Reshaping an antibody interface against a DUF424 family protein

The starting design is an antibody Fv, modelled with both its heavy and light chains resting against a DUF424 family protein from Nitrososphaerota. The structures and binding effects described here are all computed estimates, and only experiments could confirm them.

Target, possibly one domain of the full protein: MHVEQNRQSRRLMSEEYAVRKMLYKGSLMVNICDKELLGRTLKEGELEVNISKDYFYEQLMDKEGIIALLKECSIANLVGEKTIENALRLKLASELSIRRIDNVPFLMIFKFTSGY

Starting heavy and light chains: VH: EVQLAESGGGLVQPGGSLRLSCAASGFNVRFNFMHWVRQVTGNGLEWVSTILLFGWTSYSDSVKGRFTVSRENAKNALFLQINGLRAGDTAVYYCARDNPSGPSPLDLWGRGTLVTVSS VL: DIQMTQSPSSLSASLGDRVTITCRASQTIKNYLNWYQQKPGKAPKLLIYGASRLHIGVPSRFSGSGSGTDFTLTISSLQPEDFATYYCQQDIEPATLTFGQGTRLEIK

Co-folded model of the target and the binder:
């Protein structure tokens, strides 16, 4: 009982990323954000972005898990500093492609290896 | 019934501004990639702008810095703010849907709204 | 930027003719090529997606082929409603689209 609760707590603390996998025209698309951003609504001028569980939460994952997904996917939608740093370190995109809304960074990655 | 309807076009002087609207019915714009495409009378189609599921936007080089696409989920509508208008911006402006869950791209278009930039 | 070039720019044909329109991309777009039909005063209508897949409700006389840089739209037997302008369009990246300049198909 106590050991199981402690393992669950440590897993949740080490799992810093919210993840949802989707298909886009038959190709793997991943939506990943820093877990602390879940549920926030961001506004900047005319833009409104809702970092909702519907888009970003199927499960929580650790860094190793999202790196595997970033290598596998055809499309990635990334929100948050920690999430995006992983994609930059993998050289999947340039810092010039990052956009900020309410000081939260967003990055979308398309790979040319997928097809219908 | 699933449809798109553009509005907000009109006659405007060079340097002026308009706000185009695209109202959706029968589906949620929130769950779709949405595009603006324009067409000068008698000419071809030109992609203008895209907004994706999370408010991520992109623009053609010809409109960057002047046009801003946005989405209002409460109104189920897409908007295009068009500033610094030039004669070359005179066109019919279409909005179009790209449903990421479906097999087909740009399977739904509105009937368009005309923007005329007077000289 | 990926440029899309259609050929011919216009053509005349008779009812029952077989018509072929080509589209060439400036770099490989794999099979991410779509075809649209547009009649005067109307919005474009999707015909073919993924180079060769027929959109629901489109007559079987329309077909598409090709991959990489060279693509073809074929109408096997022209009907009166097929006289229109046809556009190819690439979407290898769904947030950056490019259309061909169009091919006008006229009655002879």
């Amino acid at each position: 009982m106590h050991v199981e609760q402690n393992r669950q707590s440590r897993r949740l603390m080490s799992e810093e990323y919210a993840v949802r996998k989707m298909l886009y025209k038959g190709s793997l698309m991943v939506n990943i954000c820093d877990k602390e951003l879940l549920g926030r609504t961001l506004k900047e001028g005319e833009l409104e972005v809702n970092i909702s569980k519907d888009y970003f939460y199927e499960q929580l994952m650790d860094k190793e898990g999202i790196i595997a997904l970033l290598k596998e996917c055809s499309i990635a939608n990334l929100v948050g500093e920690k999430t995006i740093e992983n994609a930059l370190r993998l050289k999947l995109a340039s810092e010039l492609s990052i956009r900020r809304i309410d000081n939260v960074p967003f990055l979308m990655i398309f790979k040319f290896t997928s097809g219908y | 019934e699933v449809q798109l309807a553009e509005s907000g076009g009109g006659l405007v002087q060079p340097g002026g501004s308009l706000r185009l609207s695209c109202a959706a019915s029968g589906f949620n714009v929130r769950f779709n990639f949405m595009h603006w495409v324009r067409q000068v009378t008698g000419n071809g189609l030109e992609w203008v702008s895209t907004i994706l599921l999370f408010g991520w936007t992109s623009y053609s080089d010809s409109v960057k810095g002047r046009f801003t696409v946005s989405r209002e989920n409460a109104k189920n509508a897409l908007f295009l703010q068009i500033n610094g208008l030039r004669a070359g911006d005179t066109a019919v402006y279409y909005c179009a849907r790209d449903n990421p869950s479906g097999p087909s791209p740009l399977d739904l278009w509105g009937r368009g709204t005309l923007v005329t930039v007077s000289s | 930027d990926i440029q899309m070039t259609q050929s011919p720019s216009s053509l005349s044909a008779s009812l029952g003719d077989r018509v072929t329109i080509t589209c060439r991309a400036s770099q490989t777009i794999k099979n991410y090529l779509n075809w649209y039909q547009q009649k005067p005063g109307k919005a474009p209508k999707l015909l073919i997606y993924g180079a060769s897949r027929l959109h629901i409700g489109v007559p079987s006389r329309f077909s598409g082929s090709g991959s990489g840089t060279d693509f073809t739209l074929t109408i096997s037997s022209l009907q009166p409603e097929d006289f229109a302008t046809y556009y190819c369009q690439q979407d290898i990246e769904p947030a950056t689209l490019t259309f061909g300049q169009g091919t006008r198909l006229e009655i002879k």

Residues are numbered sequentially along each chain, without an antibody numbering scheme. Heavy CDR-H1 and CDR-H2 lie against the target's helical Tyr55 and Phe56 and nearby strand residues, including Phe106 and Met108. CDR-H3 meets target Tyr24 and Lys25, while the light chain covers the target's tail, from Phe110 to Tyr116. Each trial makes one or more replacements in the best design so far, the incumbent, and is compared with it.

The first trial combines heavy F31G, D98N and N99H with light N31Y. Heavy Phe31 packs against target Tyr55, heavy Asp98 hydrogen-bonds to target Tyr24 and forms a salt bridge with target Lys25, and heavy Asn99 makes a backbone hydrogen bond to that lysine. Light Asn31 only grazes target Gly115 and Tyr116. The combination is predicted to be deleterious, and it has no reliable pose from which to read new contacts. Losing an aromatic contact and a charge pair could each hurt, but the four effects cannot be separated.

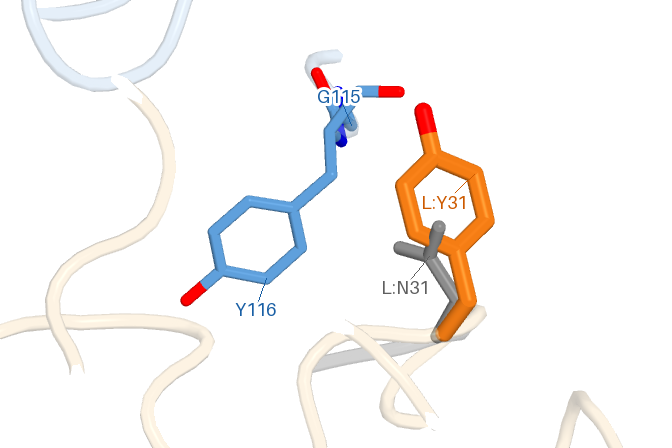
Light N31Y laid onto the earlier pose beside target Gly115 and Tyr116, with the old side chain in gray, the new one in orange and target residues in blue. Throughout, dashed lines are the polar contacts of just the one model drawn; the text follows the consensus of the predictions, so the two can differ.

The second trial makes heavy F54Q, W56E, G102E and P103L. In CDR-H2, Phe54 sits against target Tyr55, Phe56 and Asn77, and Trp56 against target Phe106 and Met108. In CDR-H3, Gly102 hydrogen-bonds through its backbone to target Lys25, while Pro103 brushes target Lys25 and Tyr116. This variant scores far below the incumbent and cannot be placed with confidence. A glutamate may suit the nonpolar patch under heavy Trp56 poorly, and replacing glycine and proline could reshape CDR-H3, though neither idea is tested alone.

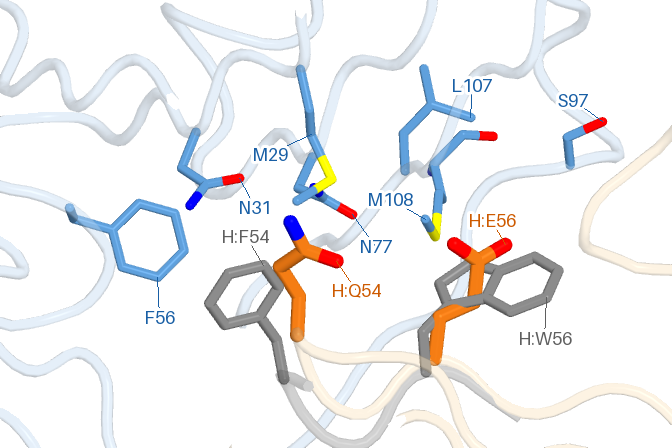
Heavy F54Q and W56E laid onto the earlier pose, near target Phe56, Asn77, Leu107 and Met108.

Heavy F33V comes next, changing a CDR-H1 ring that packs against target Tyr24. The variant is expected to be a weaker binder, and its position on the target is uncertain. Valine is still hydrophobic, but it probably lacks the reach and flat face needed to cover the tyrosine.

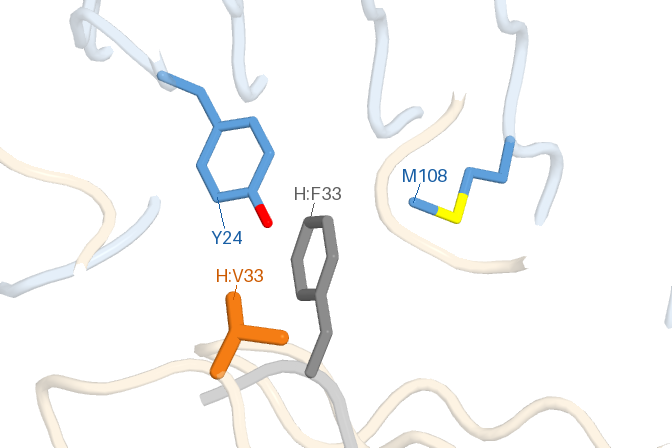
Heavy F33V with target Tyr24 and Met108.

The fourth trial is light Y32E. This CDR-L1 tyrosine lies against target Gly115 and Tyr116 and hydrogen-bonds to the backbone of target Ser114. The replacement is predicted to be deleterious, with no dependable pose. Glutamate has no ring to lay against the tail and cannot normally donate a hydrogen bond, either of which might explain the loss. The starting design remains the incumbent.

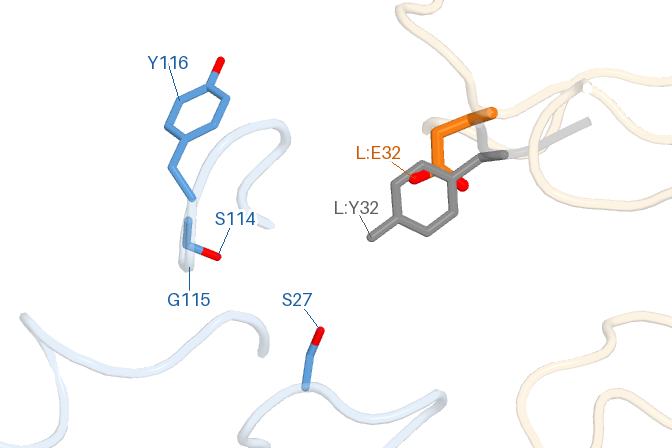
Light Y32E with target Ser114, Gly115 and Tyr116.

Heavy F54G, in the fifth trial, removes the side chain that meets target Tyr55, Phe56 and Asn77. The result scores far above the starting design and becomes the incumbent. The glycine makes only glancing contact, but other residues gain: heavy Phe33 packs against target Met29, heavy Leu53 makes a backbone hydrogen bond to target Asn77, and heavy framework Asn73 hydrogen-bonds to target Tyr55. The likely reading is that the ring was propping the surfaces apart, or that glycine lets the loop bend into a better fit. A residue can touch several partners and still be in the way.

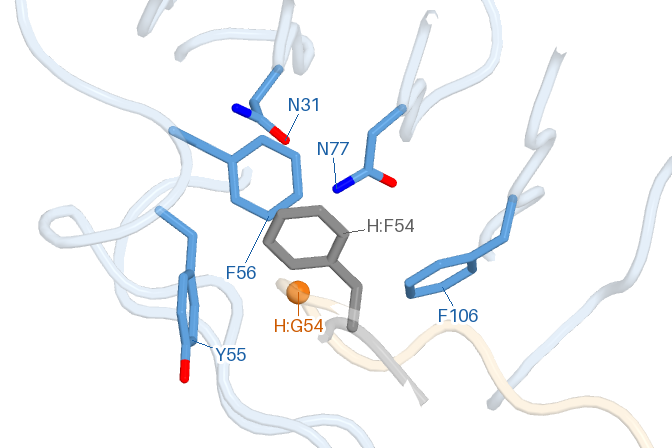
Heavy F54G with target Tyr55, Phe56, Asn77 and Phe106.

The sixth trial brings together heavy R30K and G54K with light Y32L and E93I. In the incumbent, heavy Arg30 forms a salt bridge with target Asp54, and it both packs against target Tyr55 and makes a backbone hydrogen bond to it. Heavy Gly54 skims the surface around target Phe56, light Tyr32 packs and hydrogen-bonds along the tail, and light Glu93 rests on target Phe110. A much weaker binder is expected, and no convincing pose emerges. Refilling heavy position 54 and removing the light-chain ring are both plausible causes, given the earlier trials, but neither is isolated here.

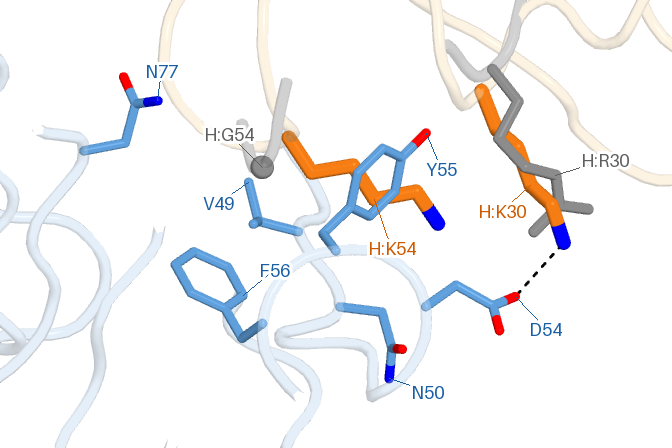
Heavy G54K and R30K near target Asp54, Tyr55, Phe56 and Asn77.

The seventh trial tries heavy L52Y and W56Y with light K30Y and I92R. Heavy Leu52 touches target Met108, and heavy Trp56 now lies across target Arg99, Phe106, Leu107 and Met108. Light Lys30 hydrogen-bonds to the backbone of target Phe112, a residue that light Ile92 hardly reaches. The set is predicted to be beneficial, and all four replacements are carried forward.

Heavy Tyr52 spans target Met108 and Phe110, while heavy Tyr56 keeps the tryptophan's partners and adds a hydrogen bond to the backbone of target Ser97. Light Tyr30 packs against target Thr113, light Arg92 packs against target Phe112 and takes over the bond to its backbone, and light Asn31 engages target Gly115 and Tyr116. There are costs: heavy Lys64 comes near the like-charged target Arg99, heavy Thr57 loses a backbone bond to that arginine, and light Glu93 and Pro94 leave target Phe110 and Tyr24, respectively. The added packing and backbone bonds seem to outweigh these, though the credit belongs to the group.

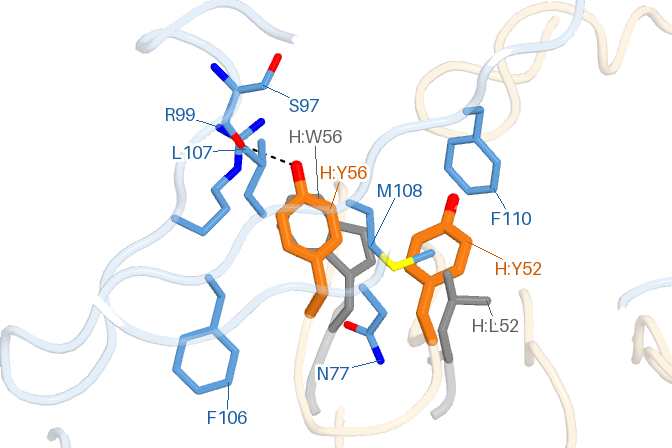
Heavy W56Y and L52Y with target Ser97, Arg99, Phe106, Met108 and Phe110.

Heavy N99R is the eighth trial, at a CDR-H3 residue that holds target Lys25 by a backbone hydrogen bond. It scores below the incumbent. The bond survives, but heavy Asp98 stops packing against target Tyr24 and heavy Pro100 against target Met22. The arginine finds no new partner and may instead nudge the loop out of its preferred shape.

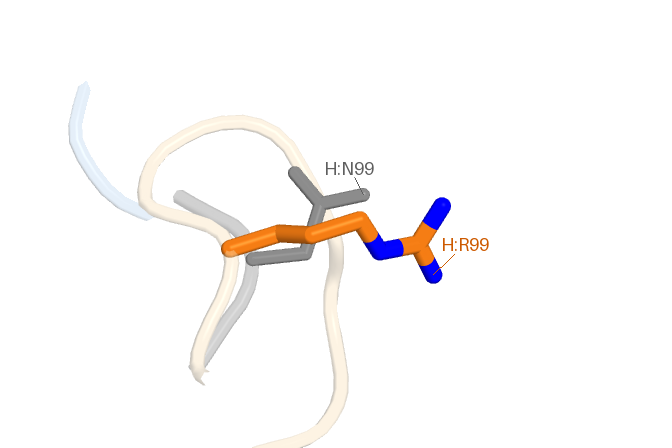
Heavy N99R, with no target residue close enough to be drawn.

The ninth trial, light A95V, enlarges a CDR-L3 side chain that only just reaches target Phe110. The prediction is a deleterious change. Valine does pack against target Phe110, and so now does heavy Phe33, so the contacts do not explain the drop. Alanine stays.

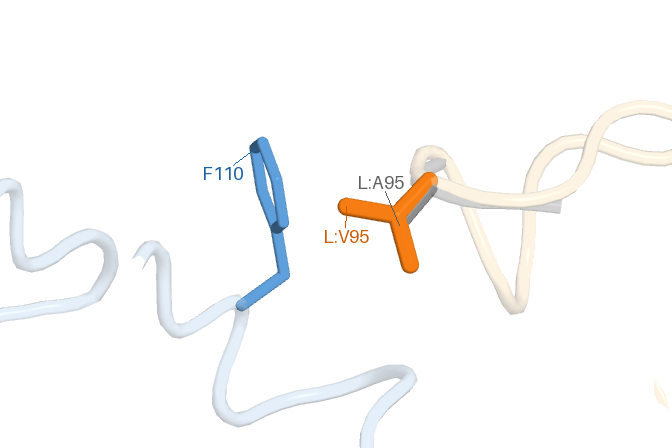
Light A95V with target Phe110.

In light R92L, the residue replaced is the arginine that packs against target Phe112 and hydrogen-bonds to its backbone. The variant falls far below the incumbent and has no trustworthy pose. Leucine's side chain cannot donate a hydrogen bond. Earlier designs manage with isoleucine here, but they also have light Lys30 to bond to that backbone, so the leucine variant may suffer from having neither donor.

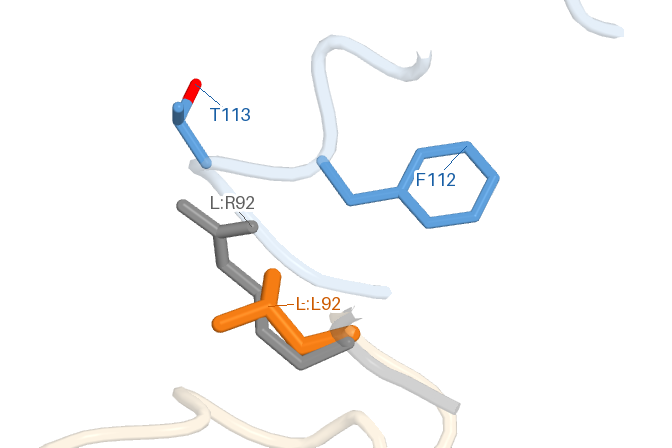
Light R92L laid onto the earlier pose, beside target Phe112 and Thr113.

The eleventh trial, light Y32F, removes a single hydroxyl. At this stage the tyrosine packs against target Phe112, Gly115 and Tyr116 and hydrogen-bonds to the backbone of target Gly115. The variant is expected to be a far weaker binder, and its placement is unresolved. Since the ring is retained, the hydroxyl appears to matter, probably by securing the tail's backbone. Together with the glutamate result, this suggests a need for tyrosine in particular.

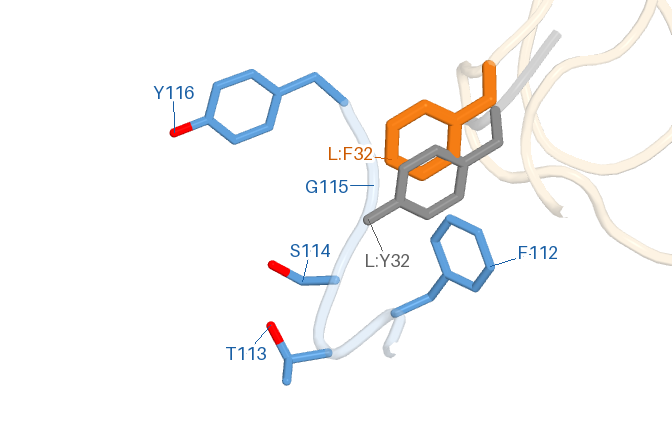
Light Y32F with the target's tail from Phe112 to Tyr116.

Heavy P100S follows. This CDR-H3 proline nestles against target Met22 and Tyr24, and its backbone hydrogen-bonds to that of target Lys25. Serine is predicted to be strongly deleterious, leaving no credible pose. Proline offers both a nonpolar surface and a constrained backbone, and serine probably gives up the packing while loosening the loop.

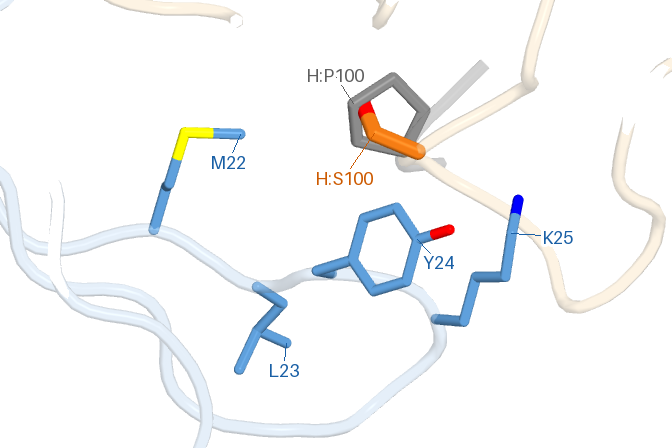
Heavy P100S laid onto the earlier pose, with target Met22, Leu23, Tyr24 and Lys25.

The thirteenth trial is heavy G54V, where glycine lightly touches target Val49, Tyr55, Phe56, Asn77 and Phe106. It scores below the incumbent. Valine packs against the same target residues as the original phenylalanine. Heavy Leu53 trades its backbone bond to target Asn77 for one to target Tyr55 and stops packing there, while heavy Phe33 shifts from target Met29 to Met108. A new salt bridge from heavy Arg19 to target Glu46 does not make up the difference. Even a modest side chain seems to undo part of the fit that glycine allows.

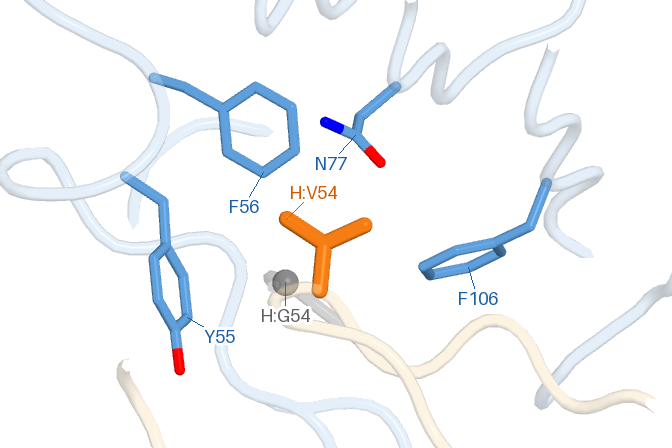
Heavy G54V with target Tyr55, Phe56, Asn77 and Phe106.

Heavy D98L changes the aspartate that packs against and hydrogen-bonds to target Tyr24 while pairing with target Lys25. The variant is expected to bind much more weakly, and the model cannot settle on a pose. Leucine is similar in size but can make neither polar interaction, which points to the carboxylate as the important feature.

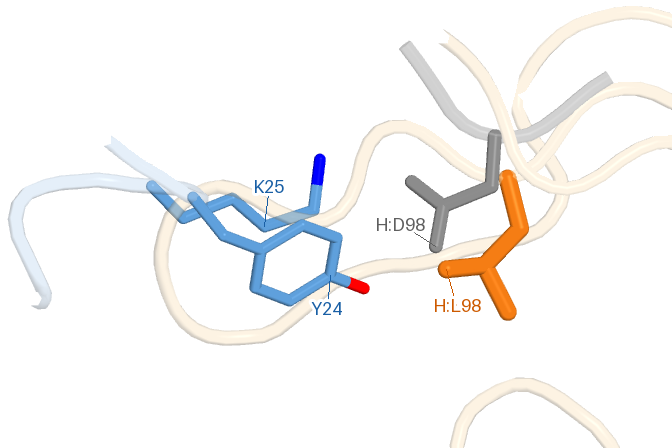
Heavy D98L laid onto the earlier pose, with target Tyr24 and Lys25.

Heavy Y52F takes the hydroxyl off the ring that lies on target Met108 and Phe110. This replacement is predicted to be beneficial and is kept. Phenylalanine has the same partners, so the contacts alone do not account for the gain. One possibility is that the hydroxyl, with no hydrogen bond to the target, was costly to bury against nonpolar side chains. That would explain the contrast with light Tyr32, whose hydroxyl appears to have a partner.

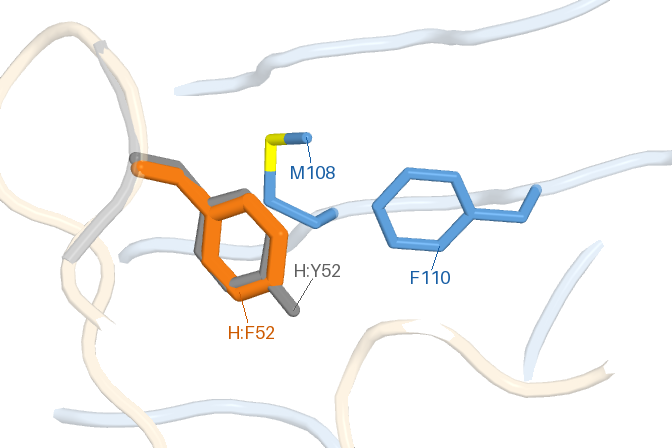
Heavy Y52F with target Met108 and Phe110.

That variant is the best design overall. It carries heavy L52F, F54G and W56Y with light K30Y and I92R, scores far above the start, and has a confidently predicted interface.

Its heavy and light chains: VH: EVQLAESGGGLVQPGGSLRLSCAASGFNVRFNFMHWVRQVTGNGLEWVSTIFLGGYTSYSDSVKGRFTVSRENAKNALFLQINGLRAGDTAVYYCARDNPSGPSPLDLWGRGTLVTVSS VL: DIQMTQSPSSLSASLGDRVTITCRASQTIYNYLNWYQQKPGKAPKLLIYGASRLHIGVPSRFSGSGSGTDFTLTISSLQPEDFATYYCQQDREPATLTFGQGTRLEIK

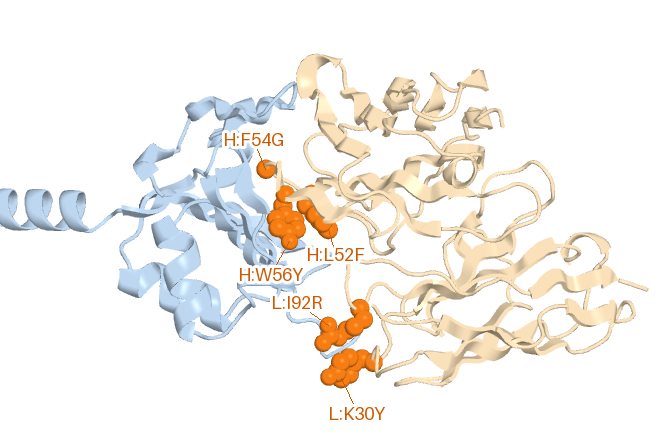
The whole final complex, with the target in pale blue, the binder in pale orange and side chains that differ from the start as orange spheres.

For this target, the predictions favor room near its Tyr55, Phe56 and Asn77, best supplied by glycine at heavy 54, with heavy Arg30, Phe31 and Leu53 making the surrounding contacts. The strand surface around target Met108 and Phe110 suits a plain phenylalanine at heavy 52. Tyrosine fits beside it at heavy 56, although it was tested only in combination. Target Tyr24 and Lys25 call for an aromatic ring at heavy 33, an aspartate at heavy 98 and a proline at heavy 100, with the CDR-H3 backbone gripping the lysine. The target's tail favors side chains that can both pack and hydrogen-bond to backbone, namely light Tyr32 and Arg92, even though the tyrosine's bond is not seen in the final model.

The predictions argue against adding bulk at heavy 54, heavy 99 or light 95, and against making heavy 98, light 32 or light 92 purely hydrophobic. Polar groups tend to earn their place where this target offers a partner, and extra packing is no gain when it displaces the neighbors.